# Reading a nanobody interface on the acetyltransferase YhdJ, one mutation at a time

What is the target? It is YhdJ, an N-acetyltransferase from Bacillota, and the sequence below may be one domain of it. Enzymes of this family transfer an acetyl group from acetyl-CoA to an amine.

Target sequence: MKIKELITEKEWRSAYKVMHQLRTHLDETSYLDLVKEAVEIDRYHLVALYEGSKIVAVVGFKAMTTLYYGRFVWVCDLVTAEESRSKGYGEQLLTFVHQWAEDHHFSSVALSSGLQRQDAHRFYEDKMAYSKVSYVFKKAL

What does the site look like? Much of it is helical. E91, Q92, T95, F96, H98, Q99, E102 and D103 lie along one stretch, with K127 and M128 in another helix. The strand residues K2, I3 and L49 and the loop residues M1 and A129 complete it. The surface therefore mixes a greasy area around I3 and F96 with acidic side chains at E91, E102 and D103.

What binds there? The binder is a nanobody, a single antibody domain that reaches its target through three loops, CDR1, CDR2 and CDR3. Its residues are numbered sequentially along the chain shown.

Starting sequence: QVQLVESGGGLVQAEGSLRLSCLVSGDVSSSAVLGWYRQAPGKQREFVARIWNYVPPSYADSVRGRFTISKDNSKKTLYLQMGSLQPEDTAVYYCRLYSGRSYWGQGTQVTVSS

Folding the sequences together gives this model.
Amino acid sequence: MKIKELITEKEWRSAYKVMHQLRTHLDETSYLDLVKEAVEIDRYHLVALYEGSKIVAVVGFKAMTTLYYGRFVWVCDLVTAEESRSKGYGEQLLTFVHQWAEDHHFSSVALSSGLQRQDAHRFYEDKMAYSKVSYVFKKAL
Amino acid sequence: QVQLVESGGGLVQAEGSLRLSCLVSGDVSSSAVLGWYRQAPGKQREFVARIWNYVPPSYADSVRGRFTISKDNSKKTLYLQMGSLQPEDTAVYYCRLYSGRSYWGQGTQVTVSS
């Protein structure tokens, strides 16, 4: 098993099938355009977990600065391939993000999870030592 | 319960070598991250080296090329081979295990005299 940051368009394309399981609204062209923009402008990093040559999970995260949190890392996307779920791959990728954040001197890591995703909430709190600290309020325009 | 016990510290002259050991006991995930940190008097604890099965070993710039981290899974032991030691390497060296949270040893003193 190997963890690698994906930094070329070919590498980003190889992660599409796994990412699409969560981001079903994006076709491959739109996905690639958004990844390129996020990497170039928005301090986004896309990282994959490999079993041999096969991507089995991906994490997308970005460095952020807000007055409330200071310099921190936001986990944008965390997806395990459907056939590979319940093998601890989410833990492995989040561990990578936590170490990356420490190495780059960020003070914390944050994310949001849908209100209905109770298994994910237990995973973040019980396994990965996250705390619930606020609600996310969304307004469609 | 996870326990970490460092050993191998001591007094050594500049340009000398030491090997630190950390015995790991308890229920430990095979995916745990193992590492060495150090703290000199009056300074904050700093990263030295890290080993983890999914990526190549990582080193602080100040020790790259002089120190080597390794592990022996059969002995449940983490090692730090330190070469070309300098007085600025003087510190208490700590073993760390990370698996959702950090576990720390009590440390071993390394003193490098000129």

How does the starting design hold on? In CDR2, R50 forms a salt bridge with target D103 and a hydrogen bond with Q99. W52 lies against I3, Q92, T95 and F96, while V55 touches F96. Y54 contacts M1, I3, L49 and Q92, with a hydrogen bond to Q92 and a backbone-to-backbone one with I3. In CDR3, R96 forms a salt bridge with E102, and Y98 contacts T95 and hydrogen-bonds to H98.

How far can the outcomes be trusted? The structures and binding effects described here are all computed from structural models; none has been measured. Each design below is compared with the reference, meaning the best design so far, which at first is the starting sequence.

## 1. R50->E

What happens when the arginine at position 50 of CDR2 becomes glutamate?

Result: R50->E brings a large predicted loss, and the reference stays as it is. R50 had paired with target D103 and hydrogen-bonded to Q99. With E50 the model doesn't settle on a trustworthy arrangement, so there are no new contacts to interpret. A likely reason is charge: glutamate is negative, as is D103, so attraction gives way to repulsion.

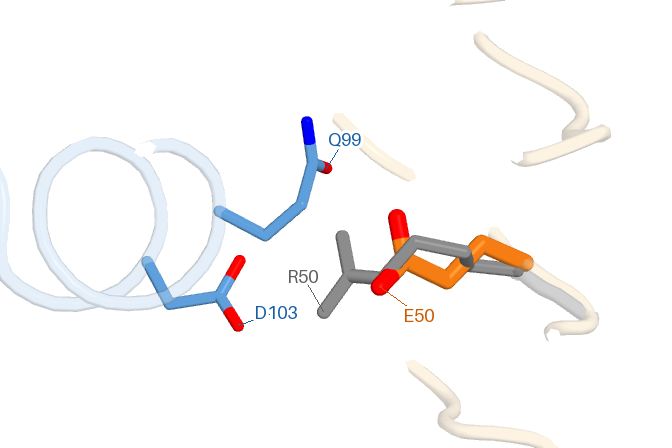
Close-up of R50->E laid onto the earlier design's pose, with the old side chain gray, the new one orange and target residues Q99 and D103 blue. Here and below, any dashes link polar atoms that lie close in one sampled model; a bond that most other predictions lack is treated as absent in the text.

## 2. G100->Q

Can the glycine at position 100 of CDR3 carry a long, polar glutamine?

Result: G100->Q underperforms the reference in silico, so it is not carried forward. G100 only skims target K127, M128 and A129. Q100 comes near E91 and K127 but makes no firm contact with either, and R50 loses its packing against Q99. The larger side chain probably adds bulk without finding a partner to repay it.

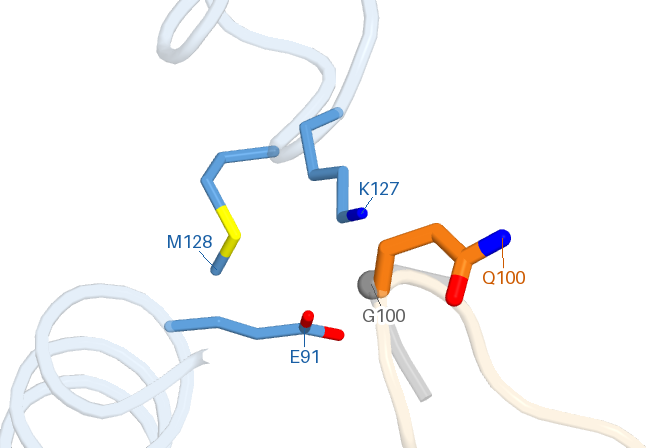
Close-up of G100->Q, with target residues E91, K127 and M128 drawn.

## 3. G100->N

Does the shorter asparagine suit position 100?

Result: The predicted effect of G100->N is negative, and the reference is unchanged. Yet N100 gains local contacts, with a side-chain hydrogen bond to the backbone of target K127 and packing against M128. In CDR1, S29 hydrogen-bonds to E91 and S31 settles against the same residue. W52, however, loses its contacts with I3 and Q92. The contacts point both ways and don't clearly explain the loss.

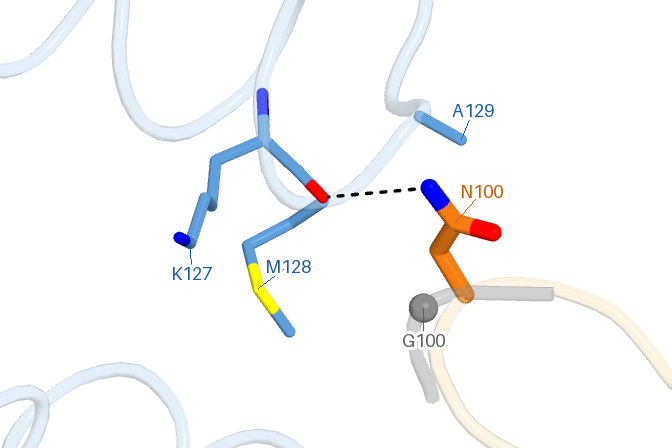
Close-up of G100->N, with target residues K127, M128 and A129 drawn.

## 4. R96->N

What if the arginine at position 96 of CDR3 becomes asparagine, which is polar but uncharged?

Result: A large loss is predicted for R96->N, which is set aside. R96 had formed a salt bridge with target E102, whereas N96 has no lasting contact with the target. The simplest inference is that a neutral side chain cannot replace the charge pairing with E102.

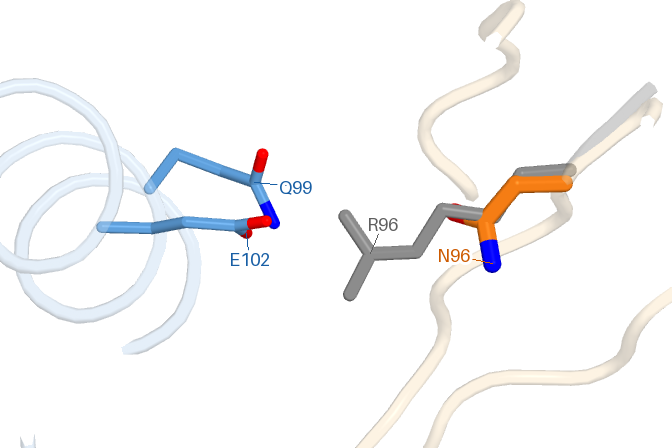
Close-up of R96->N, with target residues Q99 and E102 drawn.

## 5. S58->K

What does a lysine do in place of the serine at position 58, in CDR2?

Result: S58->K outperforms the reference in silico and becomes the new reference. S58 had no steady contact with the target, but K58 lies against D103. Elsewhere, a hydrogen bond to Q92 passes from Y54 to S31. The gain probably reflects a positive side chain placed beside a negative one, although no salt bridge is modelled between them.

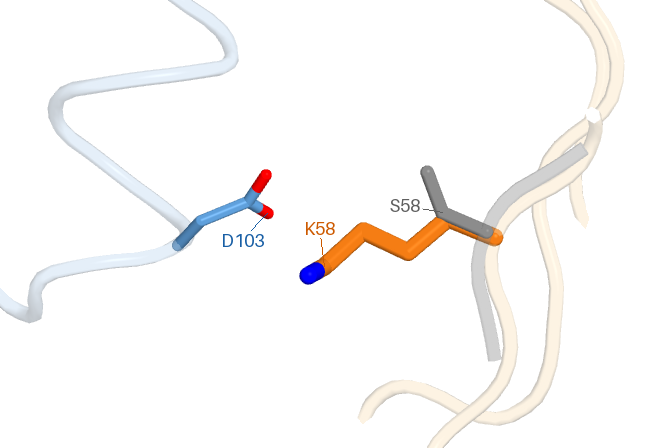
Close-up of S58->K, with target residue D103 drawn.

## 6. R50->K

Position 50 returns, now with K58 in the reference. Can lysine stand in for arginine?

Result: R50->K is predicted to be neutral, and the reference is kept. K50 retains both the hydrogen bond to target Q99 and the salt bridge with D103, losing only the packing against Q99. S29 and S31 gain contacts with E91, and S31 also touches Q92, while W52 lets go of I3 and Q92. Lysine keeps the positive charge, which may be why so little changes.

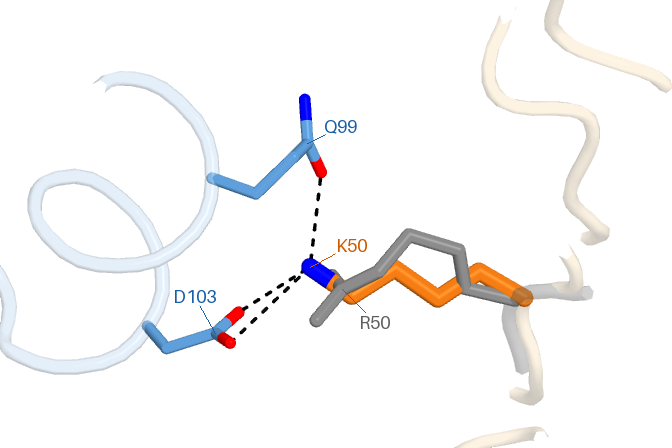
Close-up of R50->K, with target residues Q99 and D103 drawn.

## 7. S99->D

What follows when the serine at position 99 of CDR3 becomes aspartate?

Result: The predicted loss for S99->D is large, and the reference stands. Both S99 and D99 sit near target E91 without a firm contact. The only other listed change moves a hydrogen bond to Q92 from S31 back to Y54. Since aspartate and E91 are both negative, repulsion is a plausible cause.

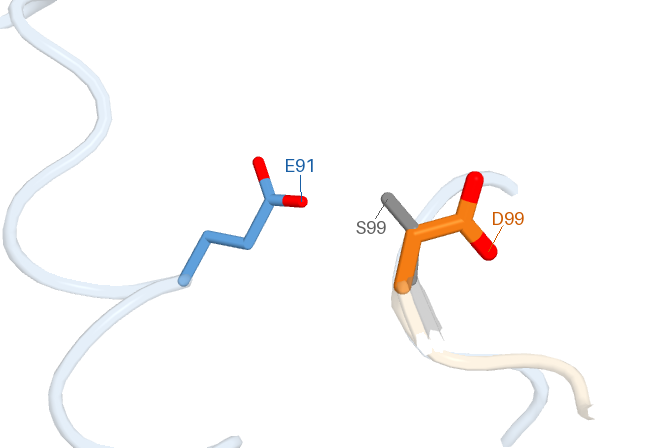
Close-up of S99->D, with target residue E91 drawn.

## 8. W52->M

Is the large aromatic ring at position 52 of CDR2 needed, or will methionine do?

Result: The predicted effect of W52->M is positive, and this design becomes the reference. W52 had covered target I3, Q92, T95 and F96. M52 keeps T95 and F96, gives up I3 and Q92, and reaches Q99. Meanwhile, S29 gains a hydrogen bond to E91, and S31 packs against E91 and Q92. Methionine is smaller but still nonpolar, so it plausibly preserves the greasy contact with F96 while leaving neighbouring residues more room.

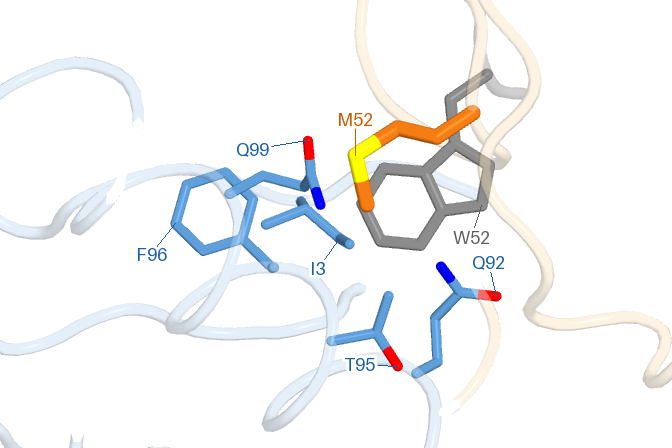
Close-up of W52->M, with target residues I3, Q92, T95, F96 and Q99 drawn.

## 9. S31->T

What does one extra methyl group do at position 31, in CDR1?

Result: S31->T performs on a par with the reference in silico, so nothing is carried forward. Both S31 and T31 lie against target E91 and Q92, but the hydrogen bond moves from Q92 to E91. N53 also comes into contact with Q92. Threonine is still small and keeps a hydroxyl group, which fits the even outcome.

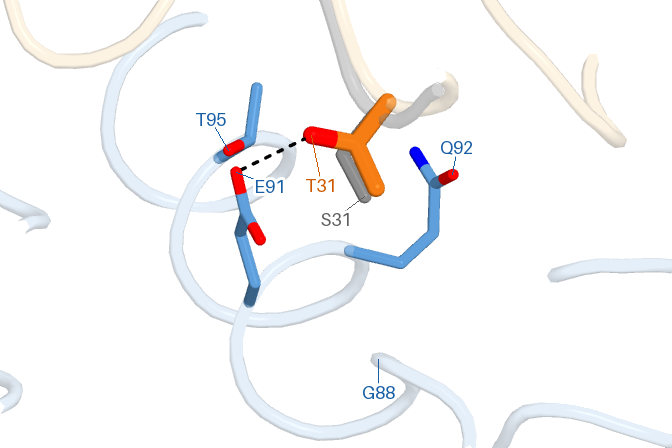
Close-up of S31->T, with target residues G88, E91, Q92 and T95 drawn.

## 10. Y98->N

Can asparagine replace the tyrosine at position 98, in CDR3?

Result: Y98->N carries a large predicted loss and is not adopted. Y98 had packed against target T95 and H98 and hydrogen-bonded to H98. N98 has none of these contacts and merely comes near E102, while V33 loses its contact with Q99. Asparagine is probably too small, without an aromatic ring, to fill the tyrosine's place.

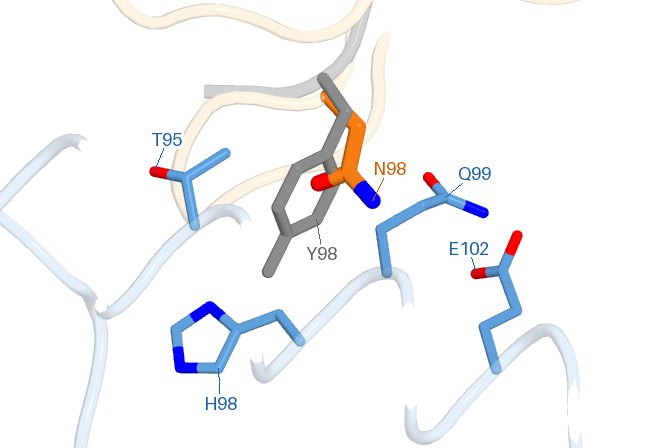
Close-up of Y98->N, with target residues T95, H98, Q99 and E102 drawn.

## 11. S31->A/R50->K

What happens when alanine at position 31 of CDR1 is combined with lysine at position 50 of CDR2?

Result: S31->A/R50->K outperforms the reference in silico, and both mutations are carried forward. A31 still lies against target E91 and Q92 but loses the serine's hydrogen bond to Q92. K50 keeps the salt bridge with D103 and adds a hydrogen bond to Q99, in place of the arginine's packing there. R50->K alone was neutral in an earlier reference and S31->A is never tested alone, so the gain belongs to the pair.

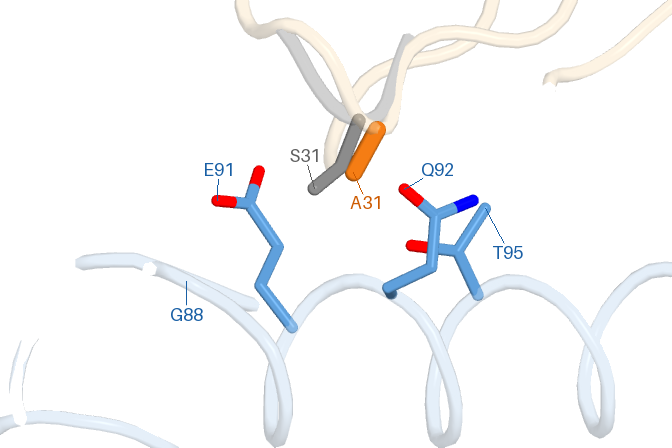
Close-up of S31->A, with target residues G88, E91, Q92 and T95 drawn.

## 12. K58->Y

Would an aromatic side chain serve better than lysine at position 58?

Result: K58->Y is predicted to bind less well, and lysine stays in the reference. K58 had rested against target D103, while Y58 makes only marginal contact with it. Tyrosine lacks lysine's positive charge, which probably leaves it less suited to an acidic neighbour.

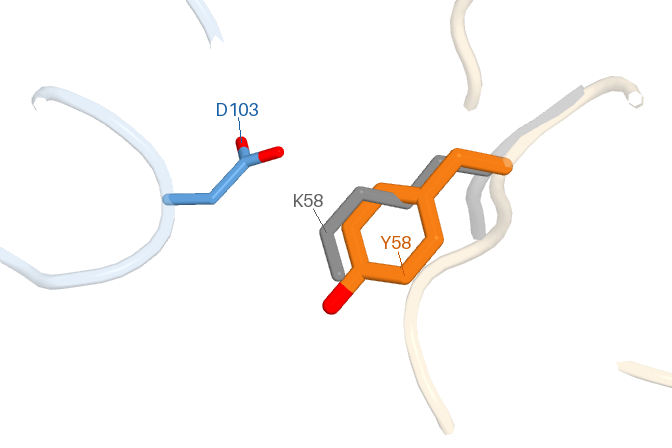
Close-up of K58->Y, with target residue D103 drawn.

## 13. G100->N

Does asparagine at position 100 fare differently now that the reference has changed around it?

Result: This time G100->N makes no real difference to predicted binding, and the reference keeps its glycine. N100 again forms a side-chain hydrogen bond to the backbone of target K127, and it packs against M128 and A129. Its earlier trial gave a loss, so the outcome appears to depend on the rest of the binder. The contacts don't show why the added hydrogen bond brings no gain.

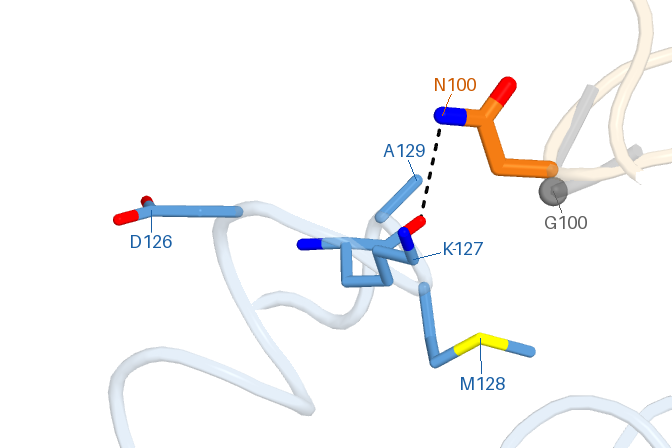
Close-up of G100->N, with target residues D126, K127, M128 and A129 drawn.

## 14. S99->P

Position 99 has already been tried with a charged residue. What about proline?

Result: S99->P is far behind the reference in silico and is dropped. P99 packs against target T95, a contact that S99 lacks, so the listed contacts do not explain the loss. Proline is uncharged, which means that repulsion from E91 cannot account for every failure at this position.

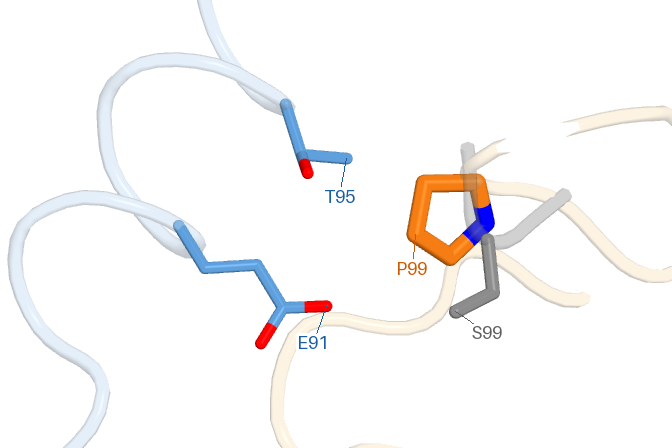
Close-up of S99->P, with target residues E91 and T95 drawn.

## 15. V55->E/Y98->H

What if CDR2 receives a glutamate at position 55 while histidine replaces the tyrosine at position 98 of CDR3?

Result: V55->E/Y98->H suffers a large predicted loss, and the reference is unchanged. E55 keeps contact with target F96 but loses I3. H98 keeps the hydrogen bond to the target's own H98 but loses the packing against T95 and H98. Contacts from M52 to T95, Y54 to I3 and K58 to D103 weaken or vanish too. Putting a charge into a greasy area is a likely handicap, but the two mutations cannot be judged separately.

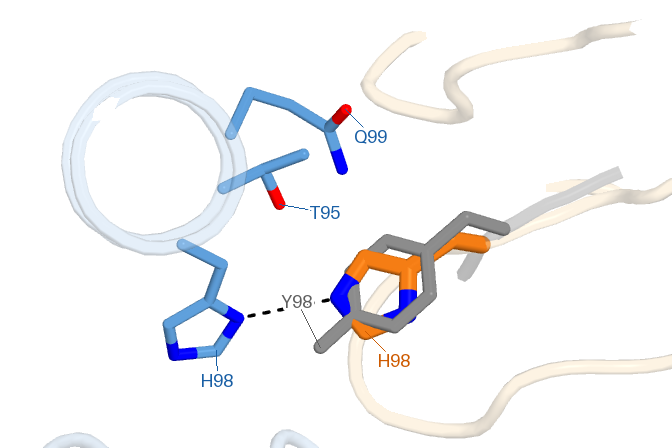
Close-up of Y98->H, with target residues T95, H98 and Q99 drawn.

## 16. R96->I

Can a greasy isoleucine take over from the arginine at position 96?

Result: R96->I has a negative predicted effect, so arginine remains. The salt bridge from R96 to target E102 disappears, and I96 finds no steady contact to replace it. As with asparagine here, the missing positive charge is the likeliest reason.

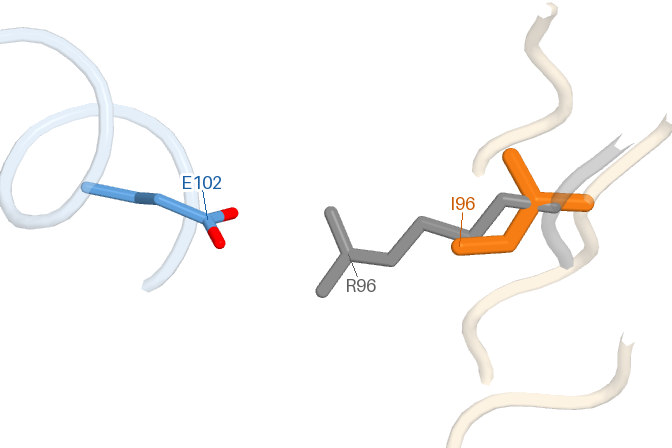
Close-up of R96->I, with target residue E102 drawn.

## Which design comes out best?

The best design is the reference left by S31->A/R50->K, which also carries S58->K and W52->M. Compared with the starting design, it shows a large predicted gain.

Final sequence: QVQLVESGGGLVQAEGSLRLSCLVSGDVSSAAVLGWYRQAPGKQREFVAKIMNYVPPKYADSVRGRFTISKDNSKKTLYLQMGSLQPEDTAVYYCRLYSGRSYWGQGTQVTVSS

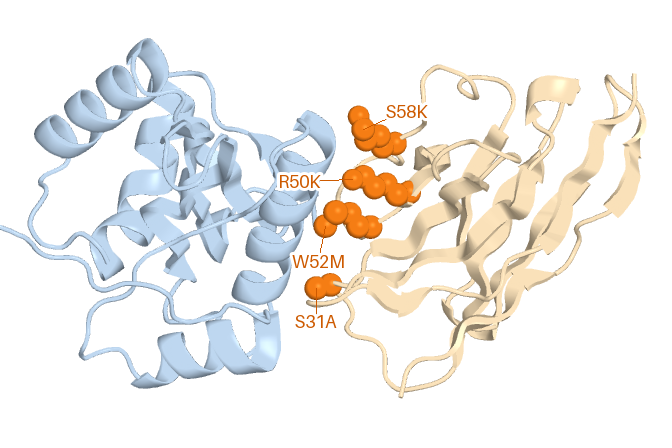
The whole final complex, with the target pale blue, the binder pale orange and the side chains that differ from the start shown as orange spheres.

## What does this target want from a binder?

The predictions favor positive charge opposite the acidic residues. Position 96 calls for arginine facing E102, since both asparagine and isoleucine lose ground. Position 50 needs a positive side chain near D103 and Q99: lysine matches arginine when tested alone, whereas glutamate fails badly. Position 58 does best with lysine beside D103, ahead of serine and tyrosine in their respective comparisons.

The greasy area wants nonpolar side chains of suitable size. At position 52, methionine against T95 and F96 is favored over tryptophan. V55 touches I3 and F96, and Y54 spans M1, K2, I3, L49 and Q92, so both look worth keeping, though neither is tested alone. Y98 fills a place beside T95 and H98 that asparagine cannot, and histidine fails there too, but only alongside V55->E.

Small residues suit the remaining positions. At position 31, threonine equals serine, while alanine is favored only in combination with K50. Position 99 is best left as serine, since aspartate and proline both bring large predicted losses. Glycine is the safe choice at position 100, where glutamine loses and asparagine ranges from a loss to neutral.

What should be avoided? Chiefly, negative charge near E91 or D103, and the loss of the arginine facing E102. An added contact is no guarantee either: N100 and P99 both gain contacts without any predicted improvement.